Researcher: The target is an IPExxxVDY family protein from Flavobacteriales, possibly just one domain of it: MLHTLEWEYEPDYELFGLSSTFGCHRLAWSMNKAFGWSMCCDQDVVSTHGRETETVHPSMRYVSEADGVAVTLVLNRLAEGMLLEGVSGLDYLVLLNHHELAAHEFLAQLRQLREVSYAMALDPEASGAIEPLSVFD

The starting design is a 75-residue minibinder: SDELEYFRTKLTKEEFEEVIKVAKEEGVKEALELFKKYAKSSLAFREEYKDPDVLEDKVDQLAFEFEEVLEELLQ

Predicted structure:
Amino acid sequence: MLHTLEWEYEPDYELFGLSSTFGCHRLAWSMNKAFGWSMCCDQDVVSTHGRETETVHPSMRYVSEADGVAVTLVLNRLAEGMLLEGVSGLDYLVLLNHHELAAHEFLAQLRQLREVSYAMALDPEASGAIEPLSVFD
Amino acid sequence: SDELEYFRTKLTKEEFEEVIKVAKEEGVKEALELFKKYAKSSLAFREEYKDPDVLEDKVDQLAFEFEEVLEELLQ
């Protein structure tokens, strides 16, 4: 049998979760200042968590070929439900594709923000992020 | 400017571009009404300010602040 190249769902972003009591505009603004980004409101993400009522999650996004970055901030926690149920302790998700900024450097800088009380790296597949966040692929 | 970028975060890219276009073609007052319309309909704002009266007040405050920025931009 000839080997057939299979498509694998491999995101081209790194995924992070963070905890914050601040709204997404304030958090995005703080991140913009810290990293030199210009995130603004982007498409909402619809949850497929299987409850009777779907949840709709706002996002903030910045894409710059000049800066070599694509970053998205998504509100994970709503009163109505979580976008990713497996990461219920995290208020926000961050998708980052950045050629010059290593994950550990990004986490260290996130943790310095006044608005961020906790941050960690996530595995997109293990956290169930691949399908719901594929709109940003 | 830093001030302009602050207000850009409040809308989608397309919404903000339309607000700026309206400001140039119709005037600052018309642009501010459009800005308030988009901000009040924003899911991010509605999630942050669940009380409609608080949301209205916050959006009005932002529009007041944005007016000065728009006037400077159009000079």

How does it sit?

Modeller: Every structure and binding verdict here comes from computation, not experiment. In the binder's first helix, Glu5 hydrogen-bonds to target Ser38, while Tyr6 and Lys10 rest on target Trp29 and His25, respectively. In the following loop, Leu11 makes a backbone hydrogen bond with target Cys41, which Thr12 also touches. The fourth helix, from Leu43 to Glu48, meets target residues including His25, Asp44, Pro58 and Leu78.

Researcher: Binder Ala44, in that fourth helix, lies against target His25. Would p.Ala44Gly help or hurt the interaction?

Modeller: Hurt it badly, by prediction. The mutant cannot be placed reliably on the target. Glycine removes the contacting methyl group and tends to loosen helices, and either could matter. The starting design remains our reference, the best so far.

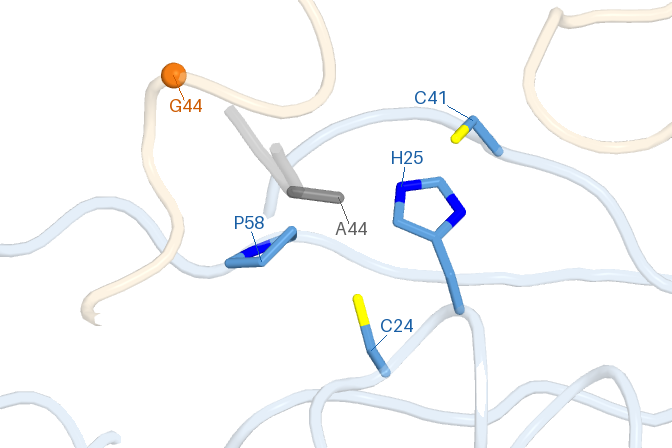
The p.Ala44Gly mutant laid onto the earlier pose near target Cys24, His25, Cys41 and Pro58, with the old side chain gray, the new orange and the target blue. Throughout, dashed lines are the polar contacts of just the one model drawn; a bond that most other predictions lack is treated as absent in the text.

Researcher: Binder Leu43 touches target Asp44, Val56, His57 and Pro58. Briefly: p.Leu43Arg and binding?

Modeller: It is predicted to improve it, and this becomes the reference. Arginine keeps all those contacts except His57. Binder Ala44 gains target Pro58, while binder Glu48 leaves target Gly23. A positive charge probably suits the acidic Asp44, while arginine's hydrocarbon stem still covers the nonpolar neighbours.

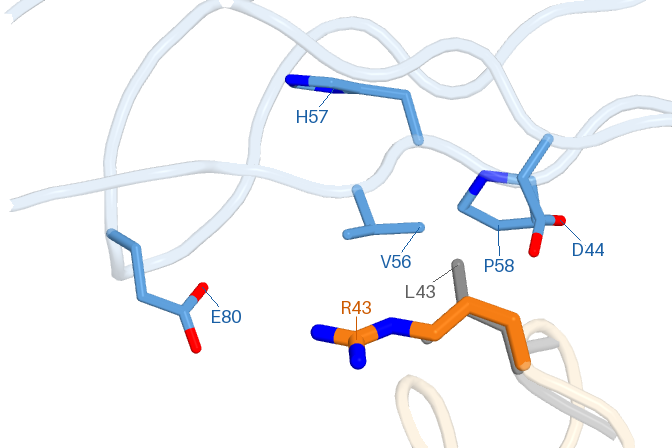
The p.Leu43Arg substitution with target Asp44, Val56, His57, Pro58 and Glu80.

Researcher: Binder Ala44 now touches target His25 and Pro58. Which binds more tightly, p.Ala44Lys or the reference?

Modeller: The reference, by a wide predicted margin. Lysine reaches target Cys24, Cys41 and Met60, hydrogen-bonds to the backbone of Asp42 and Ser59, and forms a salt bridge with target Asp44, which binder Arg43 stops packing against. More contacts need not mean a better fit: a long, charged chain may be costly in a space that suits a methyl group.

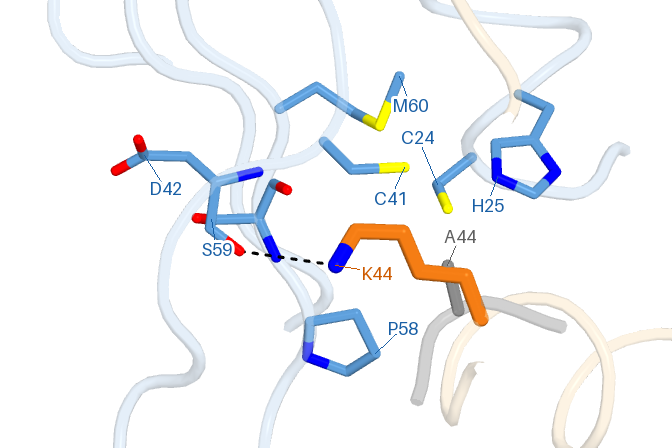
The p.Ala44Lys substitution among target Cys24, His25, Cys41, Asp42, Pro58, Ser59 and Met60.

Researcher: Binder Lys10 leans on target His25. Does p.Lys10Phe help or hurt?

Modeller: It helps in the prediction and is carried forward. Phenylalanine still meets His25, and a nonpolar side chain plausibly covers that ring better. Binder Asp2 gains target Trp29 and Lys33, and binder Arg8 gains Ser38, although two packing contacts from the fourth helix drop out.

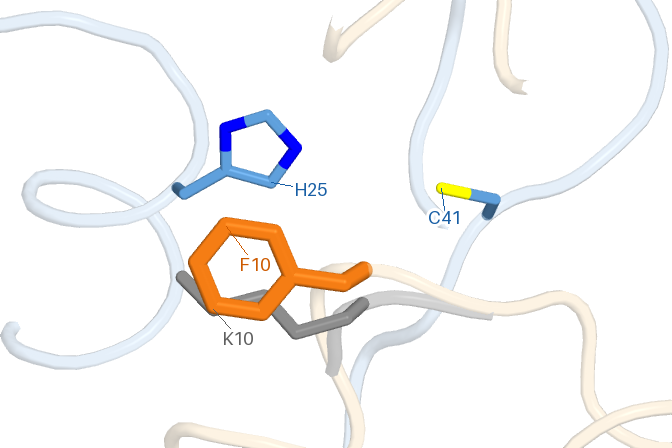
The p.Lys10Phe substitution with target His25 and Cys41.

Researcher: Binder Tyr6 rests on target Trp29. What does p.Tyr6Phe do to binding?

Modeller: Essentially nothing is predicted, so tyrosine stays. Phenylalanine keeps Trp29 and adds target His25, suggesting that the hydroxyl is dispensable.

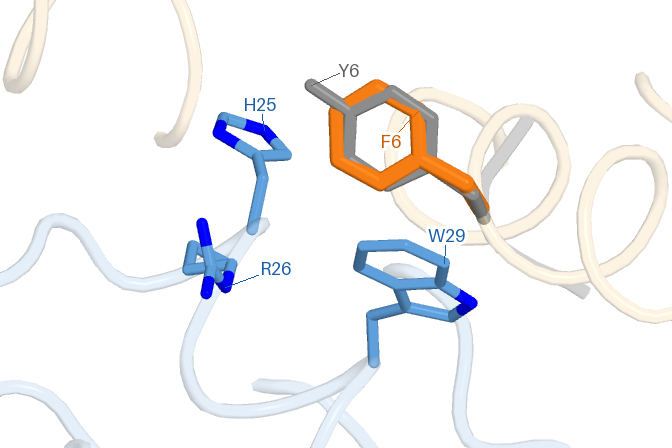
The p.Tyr6Phe substitution with target His25, Arg26 and Trp29.

Researcher: Binder Glu14, in the second helix, has no lasting target contact. Which binds more tightly, p.Glu14Lys or the reference?

Modeller: Neither; the predictions look equivalent. Lysine also stays clear of the target, which probably explains why reversing the charge matters so little.

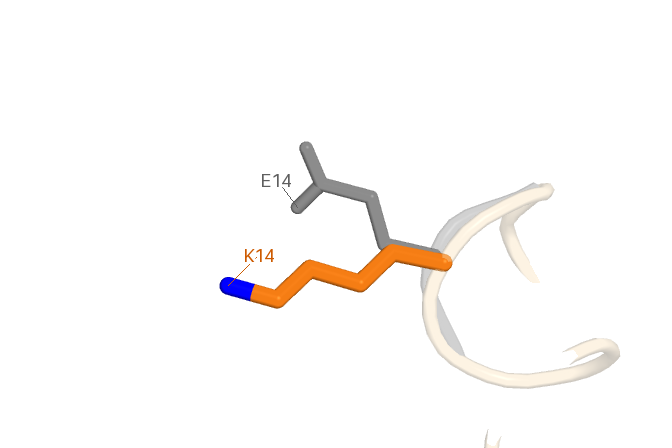
The p.Glu14Lys substitution, with no target residue close enough to draw.

Researcher: Binder Leu11 bonds to target Cys41, backbone to backbone. Would p.Leu11Tyr help or hurt?

Modeller: A large loss is predicted. The backbone bond survives, but binder Glu5 and Arg8 lose their hold around target Ser38 and Cys40. Gains elsewhere, including a salt bridge from binder Asp2 to target Lys33, do not compensate. The bulkier ring may shift the first helix, though Tyr11's own contact explains nothing.

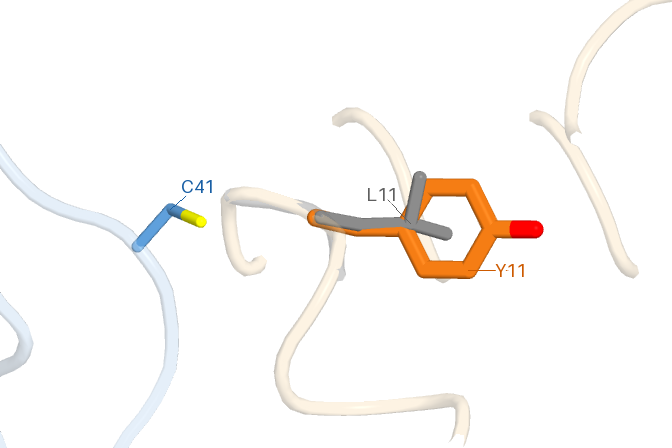
The p.Leu11Tyr substitution with target Cys41.

Researcher: Binder Glu5 touches and hydrogen-bonds to target Ser38, and binder Phe45 lies on target His25. Briefly: p.Glu5Asn/p.Phe45Arg and binding?

Modeller: The pair is predicted to impair it. Asparagine only grazes the region around Ser38, and arginine hardly reaches His25. The salt bridge that binder Arg43 makes with target Asp44 in the reference also goes. Shorter reach or lost aromatic packing could be responsible; the two cannot be separated.

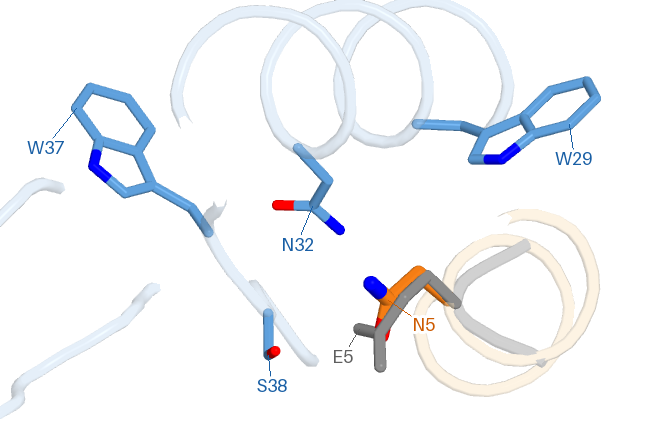
The p.Glu5Asn substitution with target Trp29, Asn32, Trp37 and Ser38.

Researcher: Binder Tyr6 sits on target Trp29, while Pro52, in the fifth helix, is off the interface. How does p.Tyr6Phe/p.Pro52Asn compare with the reference?

Modeller: They are level in predicted binding. Phe6 again touches target His25 and Trp29, and Asn52 makes no persistent contact. Binder Glu48 gains hydrogen bonds to the backbone of target Cys24 and His25, without evident benefit.

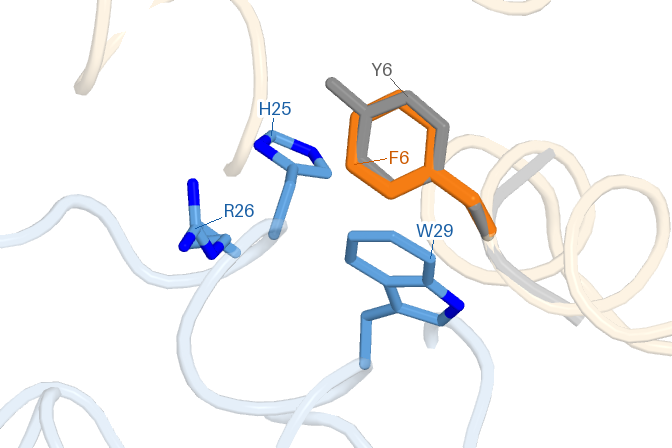
The p.Tyr6Phe substitution of this pair, with target His25, Arg26 and Trp29.

Researcher: Binder Lys40, in the third helix, has no regular partner on the target. Does p.Lys40Leu help or hurt?

Modeller: Neither, really, as modelled. Leucine finds no partner either, so its nonpolar surface presumably has nothing to add.

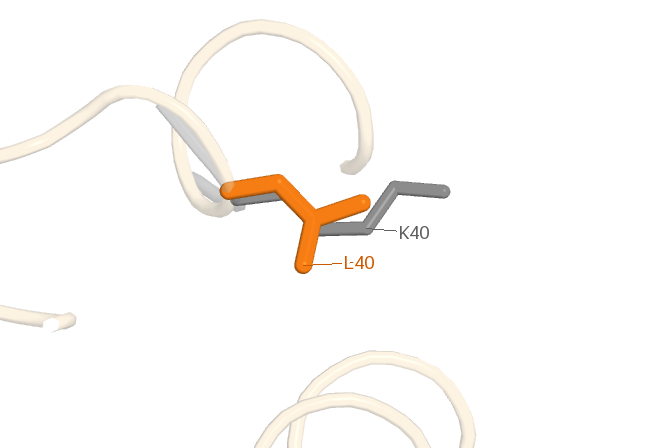
The p.Lys40Leu substitution, with no target residue within drawing range.

Researcher: Binder Ile20, in the second helix, does not engage the target. Any effect on binding from p.Ile20Met?

Modeller: None to speak of is expected. One nonpolar residue replaces another, still away from the interface.

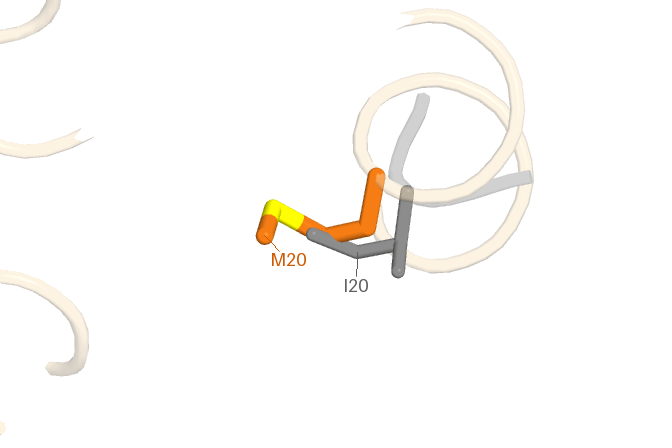
The p.Ile20Met substitution, with no target residue near enough to show.

Researcher: Binder Arg43 pairs with target Asp44 and covers Val56 and Pro58; binder Val54 makes no stable contact. Which binds more tightly, p.Arg43Pro/p.Val54Ala or the reference?

Modeller: The predictions favor the reference. Proline touches only Asp44, without a salt bridge, and binder Thr9 loses target Met60. Reduced coverage at position 43 is a plausible cause, but Ala54, though off the interface, might affect the binder's fold.

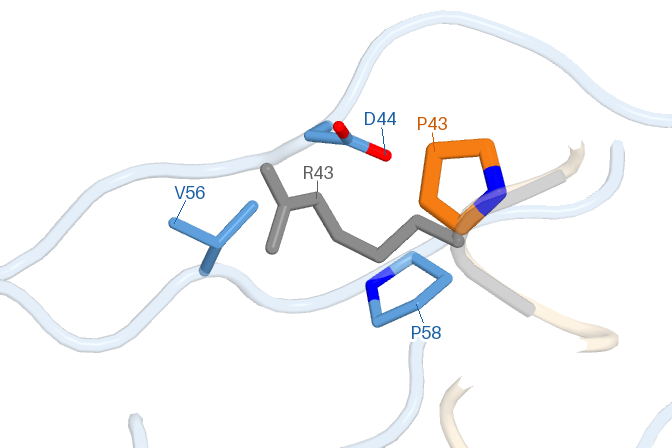
The p.Arg43Pro substitution with target Asp44, Val56 and Pro58.

Researcher: Binder Thr9 touches target His25 and Met60, and Arg43 has the contacts just described. Would p.Thr9His/p.Arg43Thr help or hurt?

Modeller: It is predicted to help, and both substitutions enter the reference. Histidine nestles among target His25, Trp29, Cys40 and Met60, hydrogen-bonds to the His25 backbone, and pairs its own backbone with that of Cys41. Threonine hydrogen-bonds to target Asp44 and still covers Val56 and Pro58, so a positive charge seems optional there. Binder Asp2 loses its contacts, and Glu5 trades its Ser38 bond for packing on Trp29. Fuller occupation of the site around position 9 may contribute, but neither substitution can be credited alone.

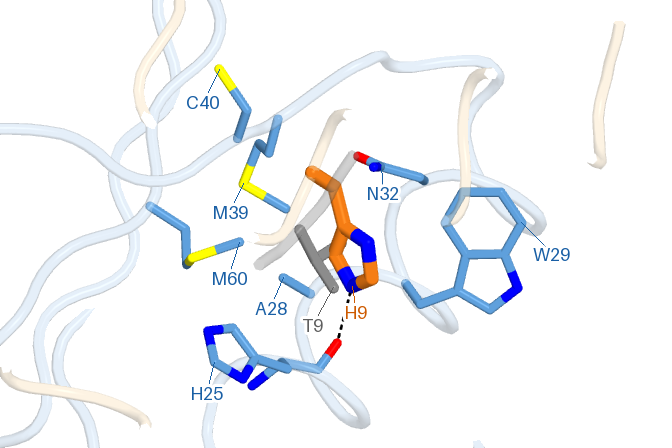
The p.Thr9His substitution among target His25, Ala28, Trp29, Asn32, Met39, Cys40 and Met60.

Researcher: Binder Phe10 lies on target His25. Briefly: p.Phe10Met and binding?

Modeller: No real effect is predicted, so phenylalanine stays. Methionine makes the same contact, suggesting that nonpolar bulk matters more than an aromatic ring.

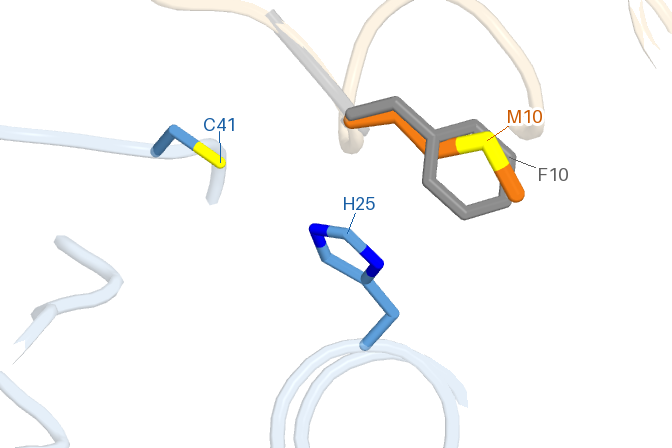
The p.Phe10Met substitution with target His25 and Cys41.

Researcher: Binder Arg8 hydrogen-bonds to the target Ser38 backbone. Binder Glu47 rests on target Leu75 and Leu78, near the similarly charged Glu80. Which binds more tightly, p.Arg8Lys/p.Glu47Gln or the reference?

Modeller: Neither, by prediction. Glutamine keeps both leucines and hydrogen-bonds to Glu80. Lysine loses the Ser38 bond and just brushes target Cys40, while binder Glu5 bonds to Ser38 again. The changes may cancel, or each may matter little.

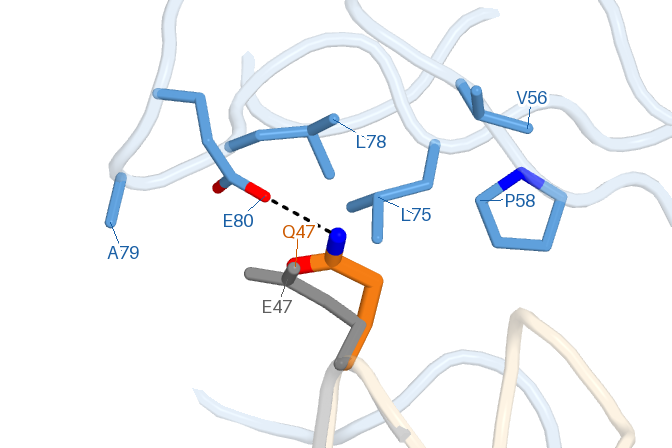
The p.Glu47Gln substitution with target Val56, Pro58, Leu75, Leu78, Ala79 and Glu80.

Researcher: Binder Tyr6 covers target Trp29, and His9 sits among target His25, Trp29, Cys40 and Met60. Does p.Tyr6Val/p.His9Gln help or hurt?

Modeller: It hurts predicted binding. Valine scarcely reaches Trp29, and glutamine keeps only the His25 packing and the backbone bond to target Cys41. Binder Glu5 leaves Trp29 too. Uncovering that tryptophan may be the cost, though the blame cannot be divided between the substitutions.

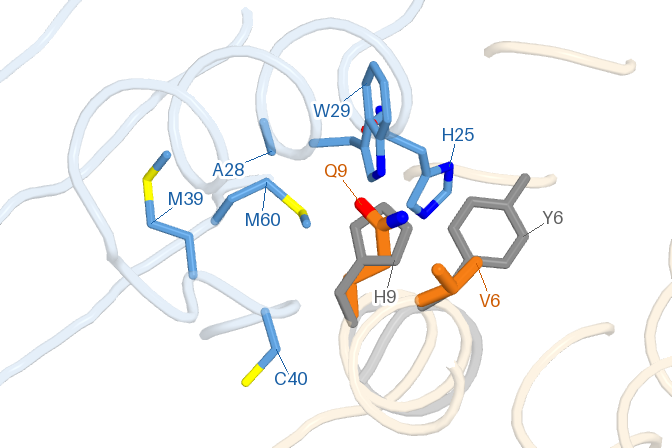
The p.Tyr6Val/p.His9Gln substitutions with target His25, Ala28, Trp29, Met39, Cys40 and Met60.

Researcher: Binder Glu48 only skims target Gly23 and His25. What does p.Glu48Ile do to binding?

Modeller: Little, as computed. Isoleucine settles against both, but binder His9 stops packing on His25 and binder Lys50 loses a salt bridge to target Glu80, perhaps offsetting the gain.

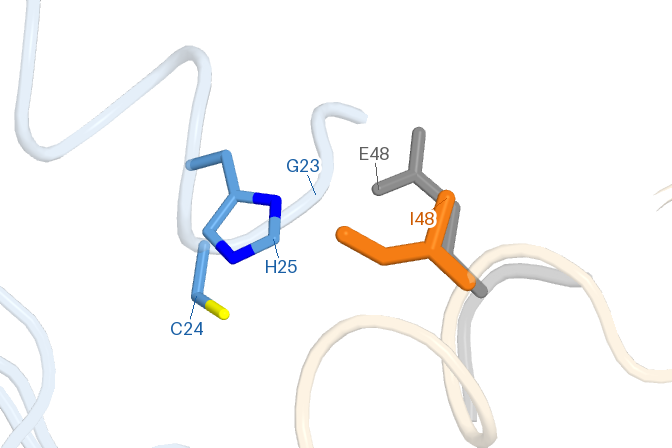
The p.Glu48Ile substitution with target Gly23, Cys24 and His25.

Researcher: Binder Thr12 touches target Cys41. Which binds more tightly, p.Thr12Phe or the reference?

Modeller: They look equivalent in the predictions. The ring extends to target Asp42 and Gln43, polar residues that probably offer it little.

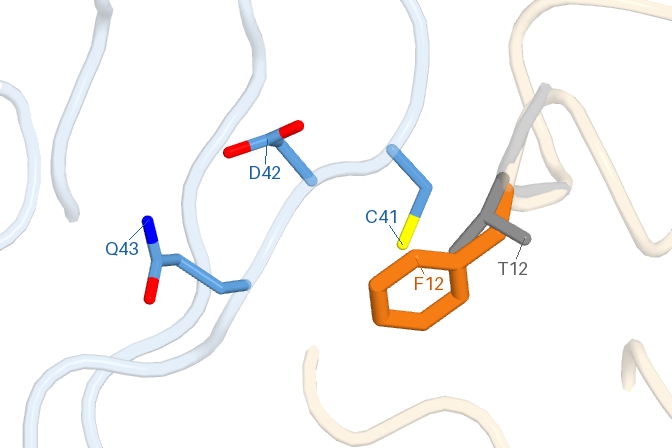
The p.Thr12Phe substitution with target Cys41, Asp42 and Gln43.

Researcher: Binder Ser42, in the loop before the fourth helix, grazes target His25 and Cys41, and binder Glu48 grazes Gly23 and His25. Would p.Ser42Asp/p.Glu48Lys help or hurt?

Modeller: It is predicted to hurt severely, leaving no trustworthy pose and so no contacts to explain it. Isoleucine is tolerated at position 48, but that does not clear lysine. Either new charge could be poorly accommodated near His25.

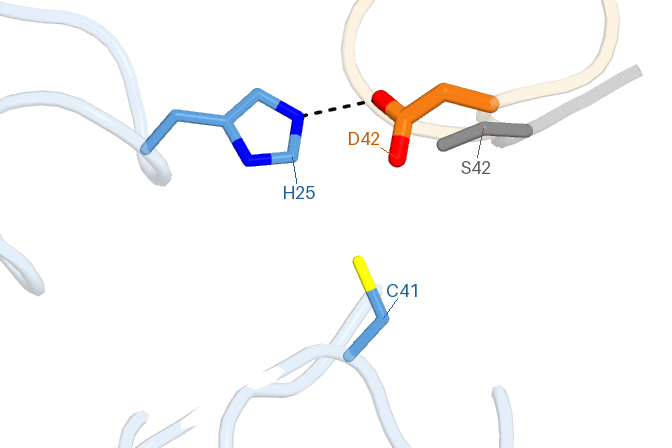
The p.Ser42Asp substitution with target His25 and Cys41.

Researcher: Which design comes out best overall?

Modeller: The one carrying p.Thr9His/p.Lys10Phe/p.Leu43Thr relative to the start. Its predicted binding is far better, and its interface is modelled with confidence: SDELEYFRHFLTKEEFEEVIKVAKEEGVKEALELFKKYAKSSTAFREEYKDPDVLEDKVDQLAFEFEEVLEELLQ

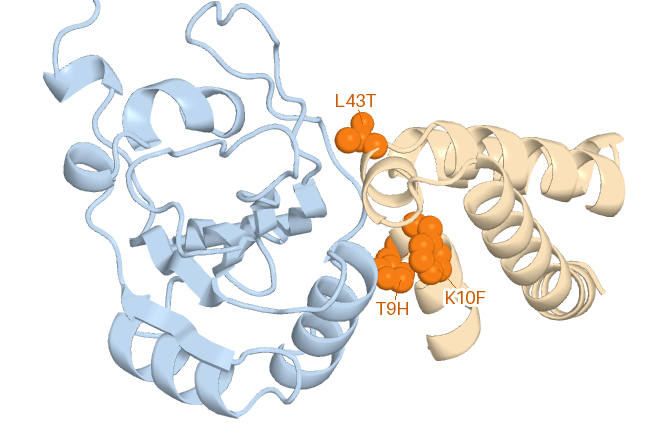
The final complex, with the target pale blue, the binder pale orange and side chains that differ from the start as orange spheres.

Researcher: So what does this target want from a binder?

Modeller: The predictions favor close cover of target His25 and Trp29. On the binder's first helix, that means an aromatic ring at position 6, histidine at 9 and phenylalanine or methionine at 10. Positions 9 and 11 bond to the backbone of target Cys41, and leucine suits 11 far better than tyrosine.

On the fourth helix, they favor alanine at 44, retaining phenylalanine at 45, and a residue at 43, such as arginine or threonine, that can bond to target Asp44 while covering Val56 and Pro58. Glutamate or glutamine at 47 can lie across target Leu75 and Leu78.

They argue against glycine or lysine at 44. On evidence from pairs only, they also discourage proline at 43, asparagine at 5 with arginine at 45, valine at 6 with glutamine at 9, and aspartate at 42 with lysine at 48. The substitutions at 14, 20 and 40, away from the target, and the extra contacts from 12 and 48 bring no predicted gain.